The target was a response regulator from an unclassified Devosia.

Target sequence: MMIPENCGVLVVEDEPLVALMIEDMLRDMGGAQIHVAHDQDSARASLEQHAPRLAVMDFNLGQNDSMSLVDACRGRGIAVIIASGYSADDLPLEVRTLPLLPKPFSFEQMSDAIAAALFGSGSA

Starting nanobody, numbered sequentially along the chain: QVQLQESGGGLVQPGGSLRLSCIASGRISSIFLMGWFRQVPGKERTFVSGINVDSGYAYYVNSVKGRFTISRDRAKNTVYLQMNSLKPEDTAVYYCAARDEDTWRKYWGQGTQVTVSS

Predicted complex (target, then binder):
Amino acid sequence: MMIPENCGVLVVEDEPLVALMIEDMLRDMGGAQIHVAHDQDSARASLEQHAPRLAVMDFNLGQNDSMSLVDACRGRGIAVIIASGYSADDLPLEVRTLPLLPKPFSFEQMSDAIAAALFGSGSA
Amino acid sequence: QVQLQESGGGLVQPGGSLRLSCIASGRISSIFLMGWFRQVPGKERTFVSGINVDSGYAYYVNSVKGRFTISRDRAKNTVYLQMNSLKPEDTAVYYCAARDEDTWRKYWGQGTQVTVSS
């Protein structure tokens, strides 16, 4: 499977059914340690409690963007995939170096983003 | 369009059981994930359980694990929620929900009341 069994994954998504769809995709790719957070505060708590190796996050969580959460993940060495609505132009240039998933995205698009995000991680 | 219709709610004593049903109809070929949410008056709907209708893989929030079982009947386009060991805090309106896998459009049923009281 694409995701190693011991690779914790954090999903940050404020809409519960979208979060479940993402979790379902990750399980199909071998994700066994999946944690879901619906806001920035619970996402930060999950970073401390579970120490994930991969994060899939909606860049816009309500009124605020996720830039500080992205920075927190990168500072911990966590691979980050950015999920966004239809407009990539709404994203800061510094997050455009990360794997990006335009919503709605397919299983294949998620698989490609994970490979890009974990490049070398699963084989190390 | 997709229509979801719930049934099976009612009044039950603590420790009792109920079985909810949700029948999906319409353009359902892209509906692979269905689930149940519940809502207490004055609060937002919260996720309870979901199922991939193709694989049968089930998802639960911690507060219902071991007490609730979600299942499906593909021939009838129906998802069930078996609710055992019911507690007063399970009292809510239960909504069936689905998302289209291709468009991510969300569909809701009209809800069915579950009341757990002595």

All structures and binding outcomes described here were predicted by computation, and none was measured in an assay.

Round 1 put aspartate in place of Leu33 in the binder's CDR1 and histidine in place of Arg99 in its CDR3. Leu33 had rested on the target's Leu20 and Met21, while Arg99 had formed a salt bridge with the target's Glu15 and lain against Leu17, Val18 and Met21. The pair was predicted to be tolerated, with no real gain, and the starting design remained the parent. The nanobody docked differently, with both new residues against the target's Pro16, so the tie did not show that either suited the original arrangement.

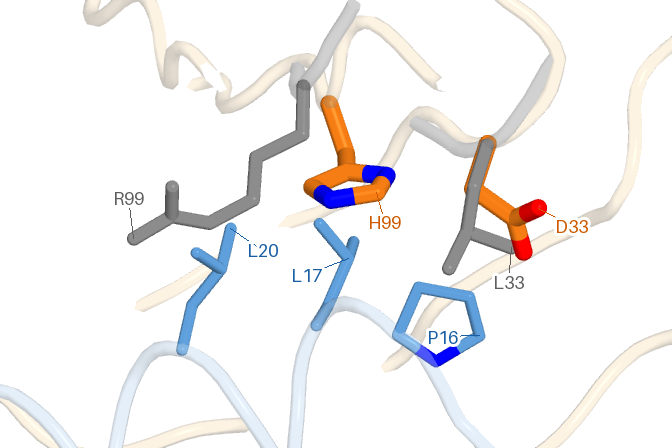
Histidine in place of Arg99 and aspartate in place of Leu33 near target Pro16, Leu17 and Leu20, with the parent overlaid on the new pose, old side chains gray, new ones orange and target residues blue. Only one of the repeated predictions is pictured each time, with dashes for its possible hydrogen bonds; the discussion ignores those that don't recur across predictions.

In round 2, aspartate stood in place of Asn52 in CDR2 and glutamine in place of Arg99. Asn52 had hydrogen-bonded to the target's Asp24, and Arg99 had spanned Glu15 and the nonpolar residues nearby. Together the edits were computed to be unfavorable and were dropped. The variant could not be placed reliably on the target. Repulsion between the new aspartate and Asp24 was a plausible cause, though its effect could not be separated from that of the glutamine.

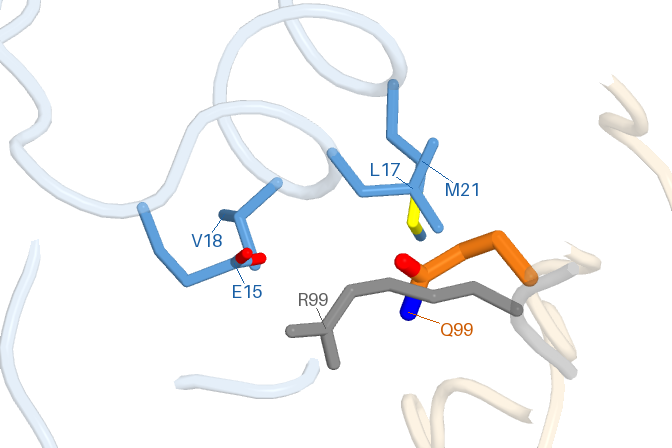
Glutamine in place of Arg99, overlaid on the parent's pose, with target Glu15, Leu17, Val18 and Met21.

Round 3 tried lysine in place of Leu33, the binder residue lying on the target's Leu20 and Met21. This edit was computed to be neutral and was not retained. Lys33 kept those contacts, probably through its aliphatic stem, and reached a salt bridge with the target's Asp24. Elsewhere, the binder's Phe47 left Leu20 and its Tyr57 lost a hydrogen bond to Arg27, which may have offset the new ion pair.

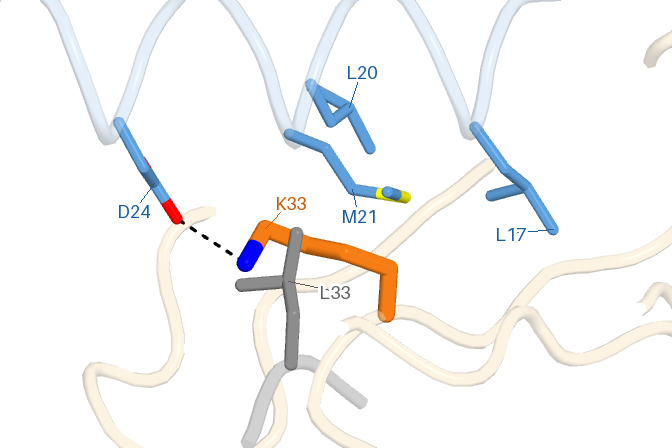
Lysine in place of Leu33, with target Leu17, Leu20, Met21 and Asp24.

Round 4 placed tryptophan in place of Tyr59, a CDR2 residue that had lain along the target's Leu20, Glu23, Asp24 and Arg27 and hydrogen-bonded to Asp24. Predicted binding was essentially unchanged, and the parent was kept. The modelled binder had moved, however, bringing Trp59 against the target's Met2 and Ala115. The result therefore described another binding mode and gave no evidence that the larger ring could fill the tyrosine's role.

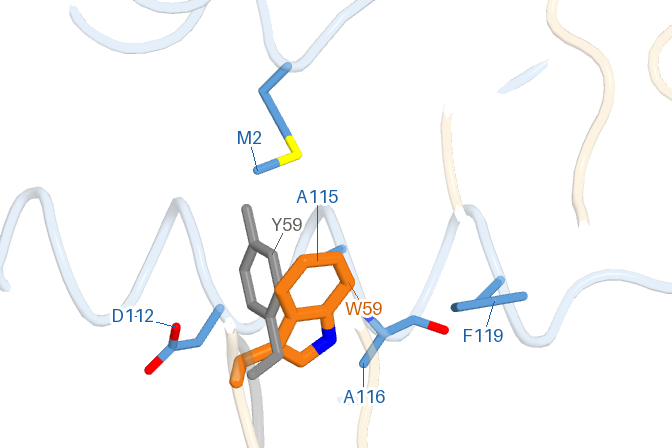
Tryptophan in place of Tyr59, with the parent overlaid on the new pose, near target Met2, Asp112, Ala115, Ala116 and Phe119.

The edit in round 5 was threonine in place of Asp100, a CDR3 residue that had only grazed the target's Met21. It was predicted to be severely damaging and was discarded. No dependable complex emerged, and so slight a contact did not explain the loss. The aspartate may have helped to shape the binder's own loop.

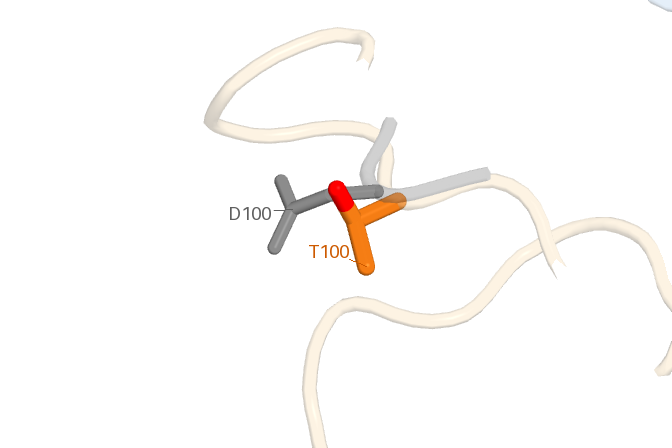
Threonine in place of Asp100, overlaid on the parent's pose, with no target residue near enough to be drawn.

Round 6 introduced isoleucine in place of Leu33, again at the contact with the target's Leu20 and Met21. The edit was computed to be favorable, and this variant became the parent. Ile33 held the earlier contacts and added the target's Leu17. Branching closer to the backbone apparently fitted this nonpolar helical face better. The gain came although the binder's Phe37 lost contact with Pro16, Phe47 left Leu20, and Tyr59 gave up its hydrogen bond to Asp24.

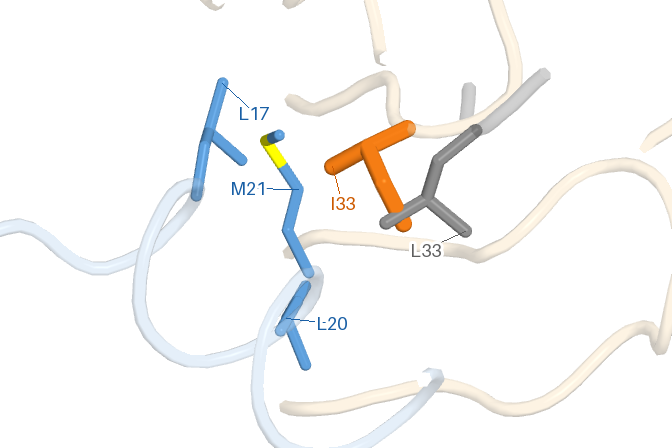
Isoleucine in place of Leu33, with target Leu17, Leu20 and Met21.

In round 7, isoleucine was put in place of Arg99, which had paired with the target's Glu15 while lying across Leu17, Val18 and Met21. The prediction was strongly advantageous, and the edit was carried forward with Ile33. Ile99 sat against Leu17 and Met21, and the binder's Lys106, already paired with Glu15, now packed against Glu15 and Leu17 as well. Position 99 faced a largely hydrophobic surface, where a compact nonpolar side chain probably avoided the cost of burying a charge. That benefit seemed to outweigh the lost salt bridge.

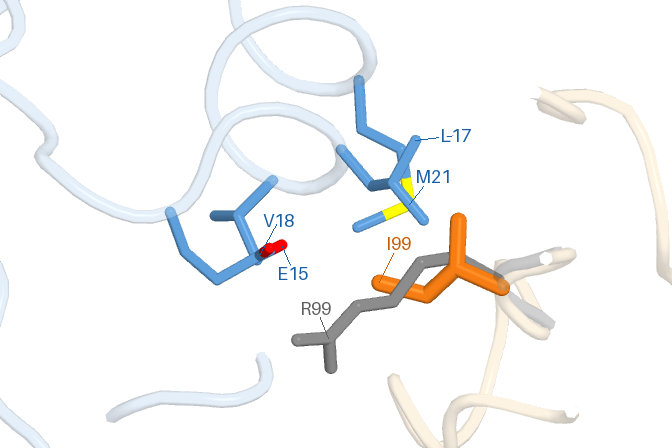
Isoleucine in place of Arg99, with target Glu15, Leu17, Val18 and Met21.

Round 8 combined valine in place of Asp102 with isoleucine in place of Trp104, both in the binder's CDR3. Asp102 had made only marginal contact with the target's Pro104, whereas Trp104 had bridged the helix residues Val18 and Met21 and the target loop of Lys103, Pro104 and Phe105. The combination was computed to be highly unfavorable and was rejected. The model no longer settled on a credible pose. Isoleucine was probably too small to cover what the indole had covered, although the valine may also have disturbed CDR3.

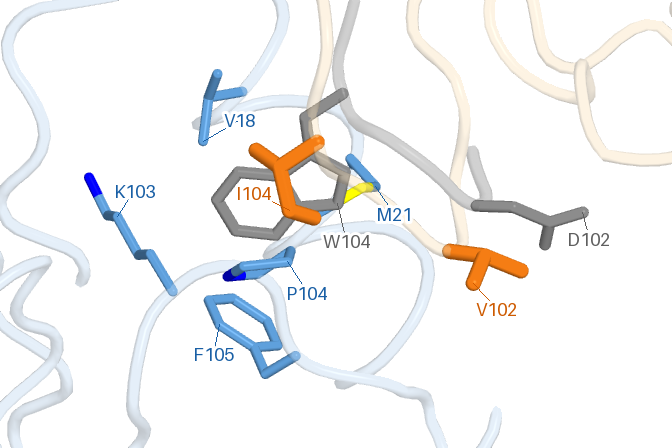
Isoleucine in place of Trp104 and valine in place of Asp102, with target Val18, Met21, Lys103, Pro104 and Phe105.

Histidine in place of Asn52 was the edit of round 9, at a binder position that had touched and hydrogen-bonded to the target's Asp24. It was predicted to be damaging, so the asparagine stayed. His52 preserved both interactions, while the binder's Ile99 gained contact with Val18 and its Lys106 lost contact with Leu17. These small shifts offered no clear explanation, though the ring may have fitted less easily than the smaller amide.

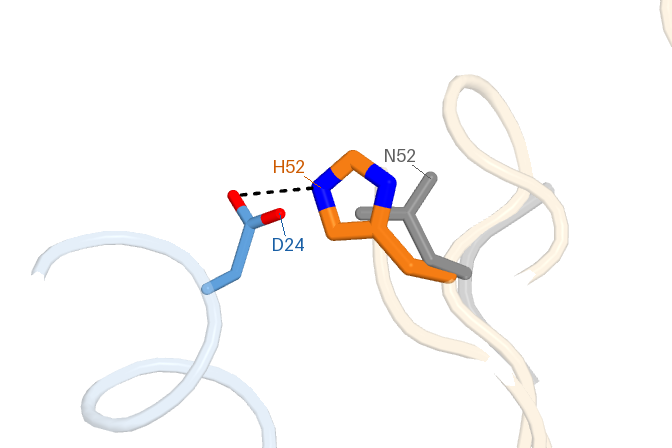
Histidine in place of Asn52, with target Asp24.

Round 10 set arginine in place of Gly50, a CDR2 residue that had just brushed the target's Leu20. The computed effect was very unfavorable, and the parent stood. No trustworthy placement of the binder was found. A long, charged side chain probably had no room where the glycine had allowed the target helix to approach closely.

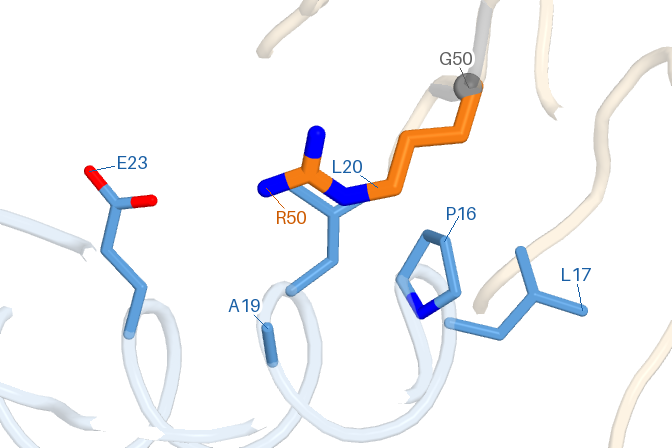
Arginine in place of Gly50, overlaid on the parent's pose, with target Pro16, Leu17, Ala19, Leu20 and Glu23.

Round 11 paired arginine in place of Tyr57 in CDR2 with leucine in place of Lys106 in CDR3. Tyr57 had leaned on the target's Arg27, and Lys106 had touched Glu15 and Leu17, forming a salt bridge with the former. The pair was predicted to be advantageous, and both edits entered the parent. Arg57 stayed against Arg27, formed salt bridges with the target's Asp24 and Asp28, and hydrogen-bonded to the backbone of Asp24. Leu106 kept the packing on Glu15 and Leu17 without the ion pair. The binder's Ile33 and Tyr59 also closed on Asp24 and its Ile99 on Val18, while Phe47 left Pro16. A positive charge beside this acidic stretch of helix was a likely benefit, but the round could not apportion credit between the edits.

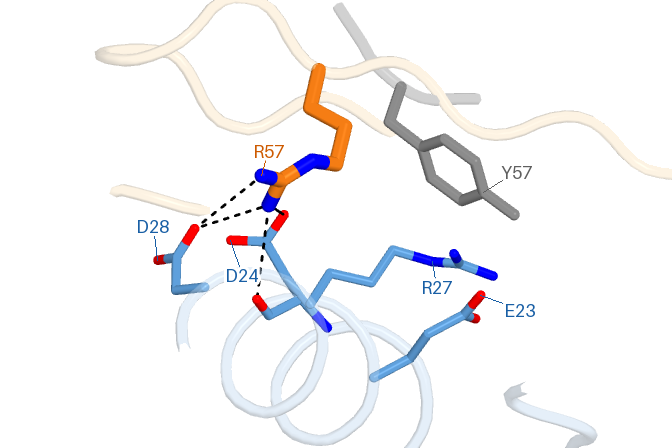
Arginine in place of Tyr57, with target Glu23, Asp24, Arg27 and Asp28.

In round 12, tyrosine went in place of Arg57 and lysine in place of Ile99. Arg57 had engaged the target's Asp24, Arg27 and Asp28, and Ile99 had covered Leu17, Val18 and Met21. This variant was computed to be markedly unfavorable and was set aside. Tyr57 lay against Leu20, Glu23 and Arg27 and hydrogen-bonded to the latter two, but the salt bridges to the aspartates were gone. Lys99 paired with Glu15 and touched Leu17 and Met21, though not Val18. Either edit could have contributed, and the result agreed with round 7 in suggesting that a bridge to Glu15 did not repay a charge at position 99.

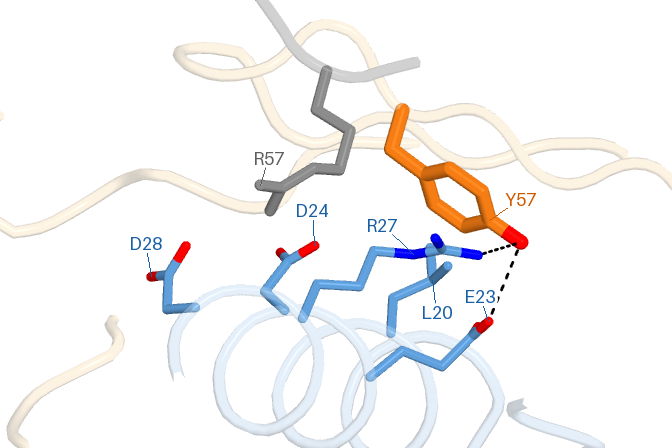
Tyrosine in place of Arg57, with target Leu20, Glu23, Asp24, Arg27 and Asp28.

Round 13 tested glutamate in place of Arg57, the binder's salt-bridge partner for the target's Asp24 and Asp28. A severely damaging effect was predicted, and the arginine was retained. Glu57 found a salt bridge with the target's Arg27 but brought its negative charge close to Asp24. The binder's Ile33 also lost contact with Leu17 and Asp24, which new contacts from its Phe32 to Met21 and Asp24 did not appear to make good. This single edit suggested that the acidic residues, more than Arg27, set the charge preference at position 57.

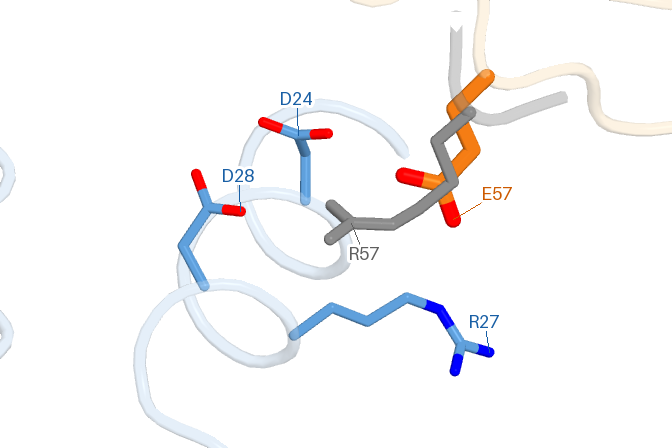
Glutamate in place of Arg57, with target Asp24, Arg27 and Asp28.

Round 14 examined aspartate in place of Asn52 on its own, at the hydrogen bond to the target's Asp24. The edit was computed to be strongly unfavorable and was not adopted. As in round 2, the complex could not be modelled with confidence. Aspartate is close to asparagine in shape, so the likely cause was chemical: a hydrogen-bond donor had given way to a negative charge facing another carboxylate.

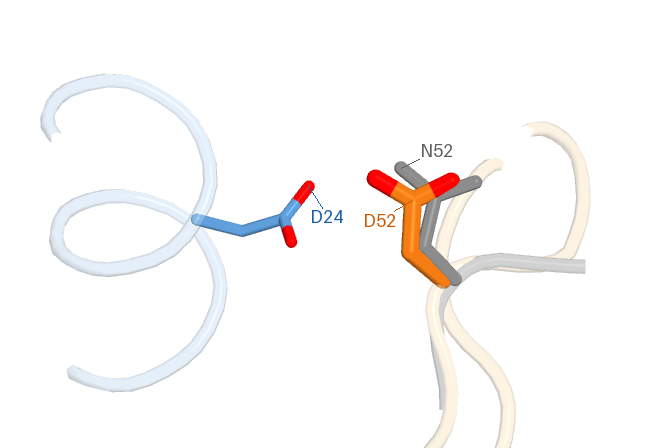
Aspartate in place of Asn52, overlaid on the parent's pose, with target Asp24.

Round 15 brought leucine in place of Tyr59 and asparagine in place of Leu106. Tyr59 had lain on the target's Leu20, Glu23 and Asp24, with a hydrogen bond to Asp24, and Leu106 had covered Glu15 and Leu17. The two edits were predicted to be damaging, leaving the parent unchanged. Leu59 only skimmed the target's Pro16, and Asn106 scarcely reached Glu15. The interface shifted, with the binder's Arg57 gaining a salt bridge to Glu23 and its Phe37 and Phe47 losing Pro16 and Leu20, respectively. Reduced packing at either edited position could have been responsible.

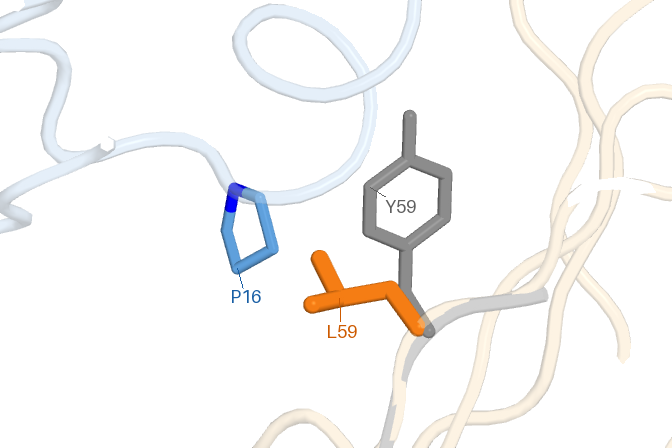
Leucine in place of Tyr59, with the parent overlaid on the new pose, near target Pro16.

In round 16, leucine was put in place of Ile33 and lysine in place of Tyr59. Ile33 had touched the target's Leu17, Leu20, Met21 and Asp24, and Tyr59 had met Leu20, Glu23 and Asp24. The outcome was computed to be unfavorable, and neither edit was kept. Leu33 reached only Leu20 and Met21, as in the starting design. Lys59 touched Leu20 and paired with Glu23, but it lacked the hydrogen bond to Asp24 and lay near the like charge of the target's Arg27, as did the binder's Arg57. Poorer packing and crowded positive charge were both plausible causes.

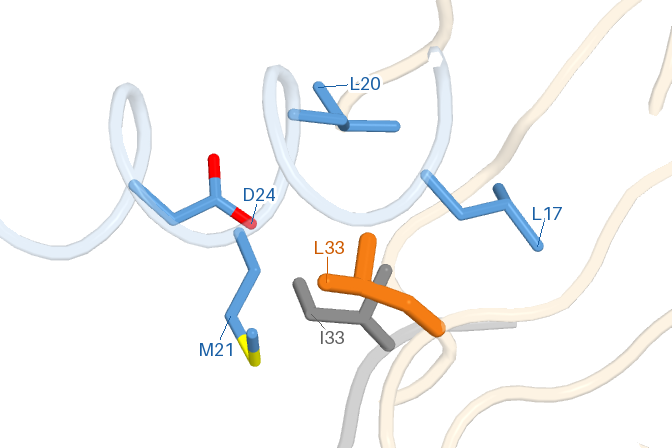
Leucine in place of Ile33, with target Leu17, Leu20, Met21 and Asp24.

The best design overall was the parent established in round 11, carrying Ile33, Arg57, Ile99 and Leu106. Its predicted binding was far better than that of the starting nanobody, and its interface was modelled with confidence.

Final sequence: QVQLQESGGGLVQPGGSLRLSCIASGRISSIFIMGWFRQVPGKERTFVSGINVDSGRAYYVNSVKGRFTISRDRAKNTVYLQMNSLKPEDTAVYYCAAIDEDTWRLYWGQGTQVTVSS

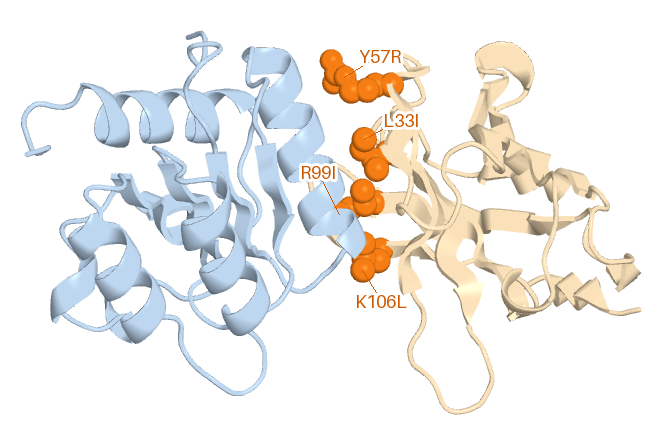
The whole final complex, with the target pale blue, the binder pale orange and side chains that differ from the start shown as orange spheres.

The predictions favored a binder that met the target's helix with nonpolar side chains from Pro16 to Met21 and with polar ones from Glu23 to Asp28. On the nonpolar part, they preferred isoleucine at binder positions 33 and 99, alongside the framework residues Phe37 and Phe47 and the broad ring of Trp104, which also reached the target's Lys103–Phe105 loop. Leucine at binder position 106 fitted against Glu15 and Leu17, although it was never tested alone. On the polar part, the target's Asp24 was central, and the favored binder offered it a small neutral donor at position 52, a tyrosine at 59 and an arginine at 57 that also reached Asp28.

The predictions argued against negative charge at binder positions 52 and 57, histidine at 52, positive charge at 99 and a bulky, charged residue in place of Gly50. They also supported keeping the binder's Asp100 despite its minimal contact and, less certainly because those edits came in pairs, keeping Trp104 and Tyr59. An added salt bridge did not by itself improve predicted binding, and charge appeared most useful where it matched the surrounding surface without disturbing the hydrophobic packing.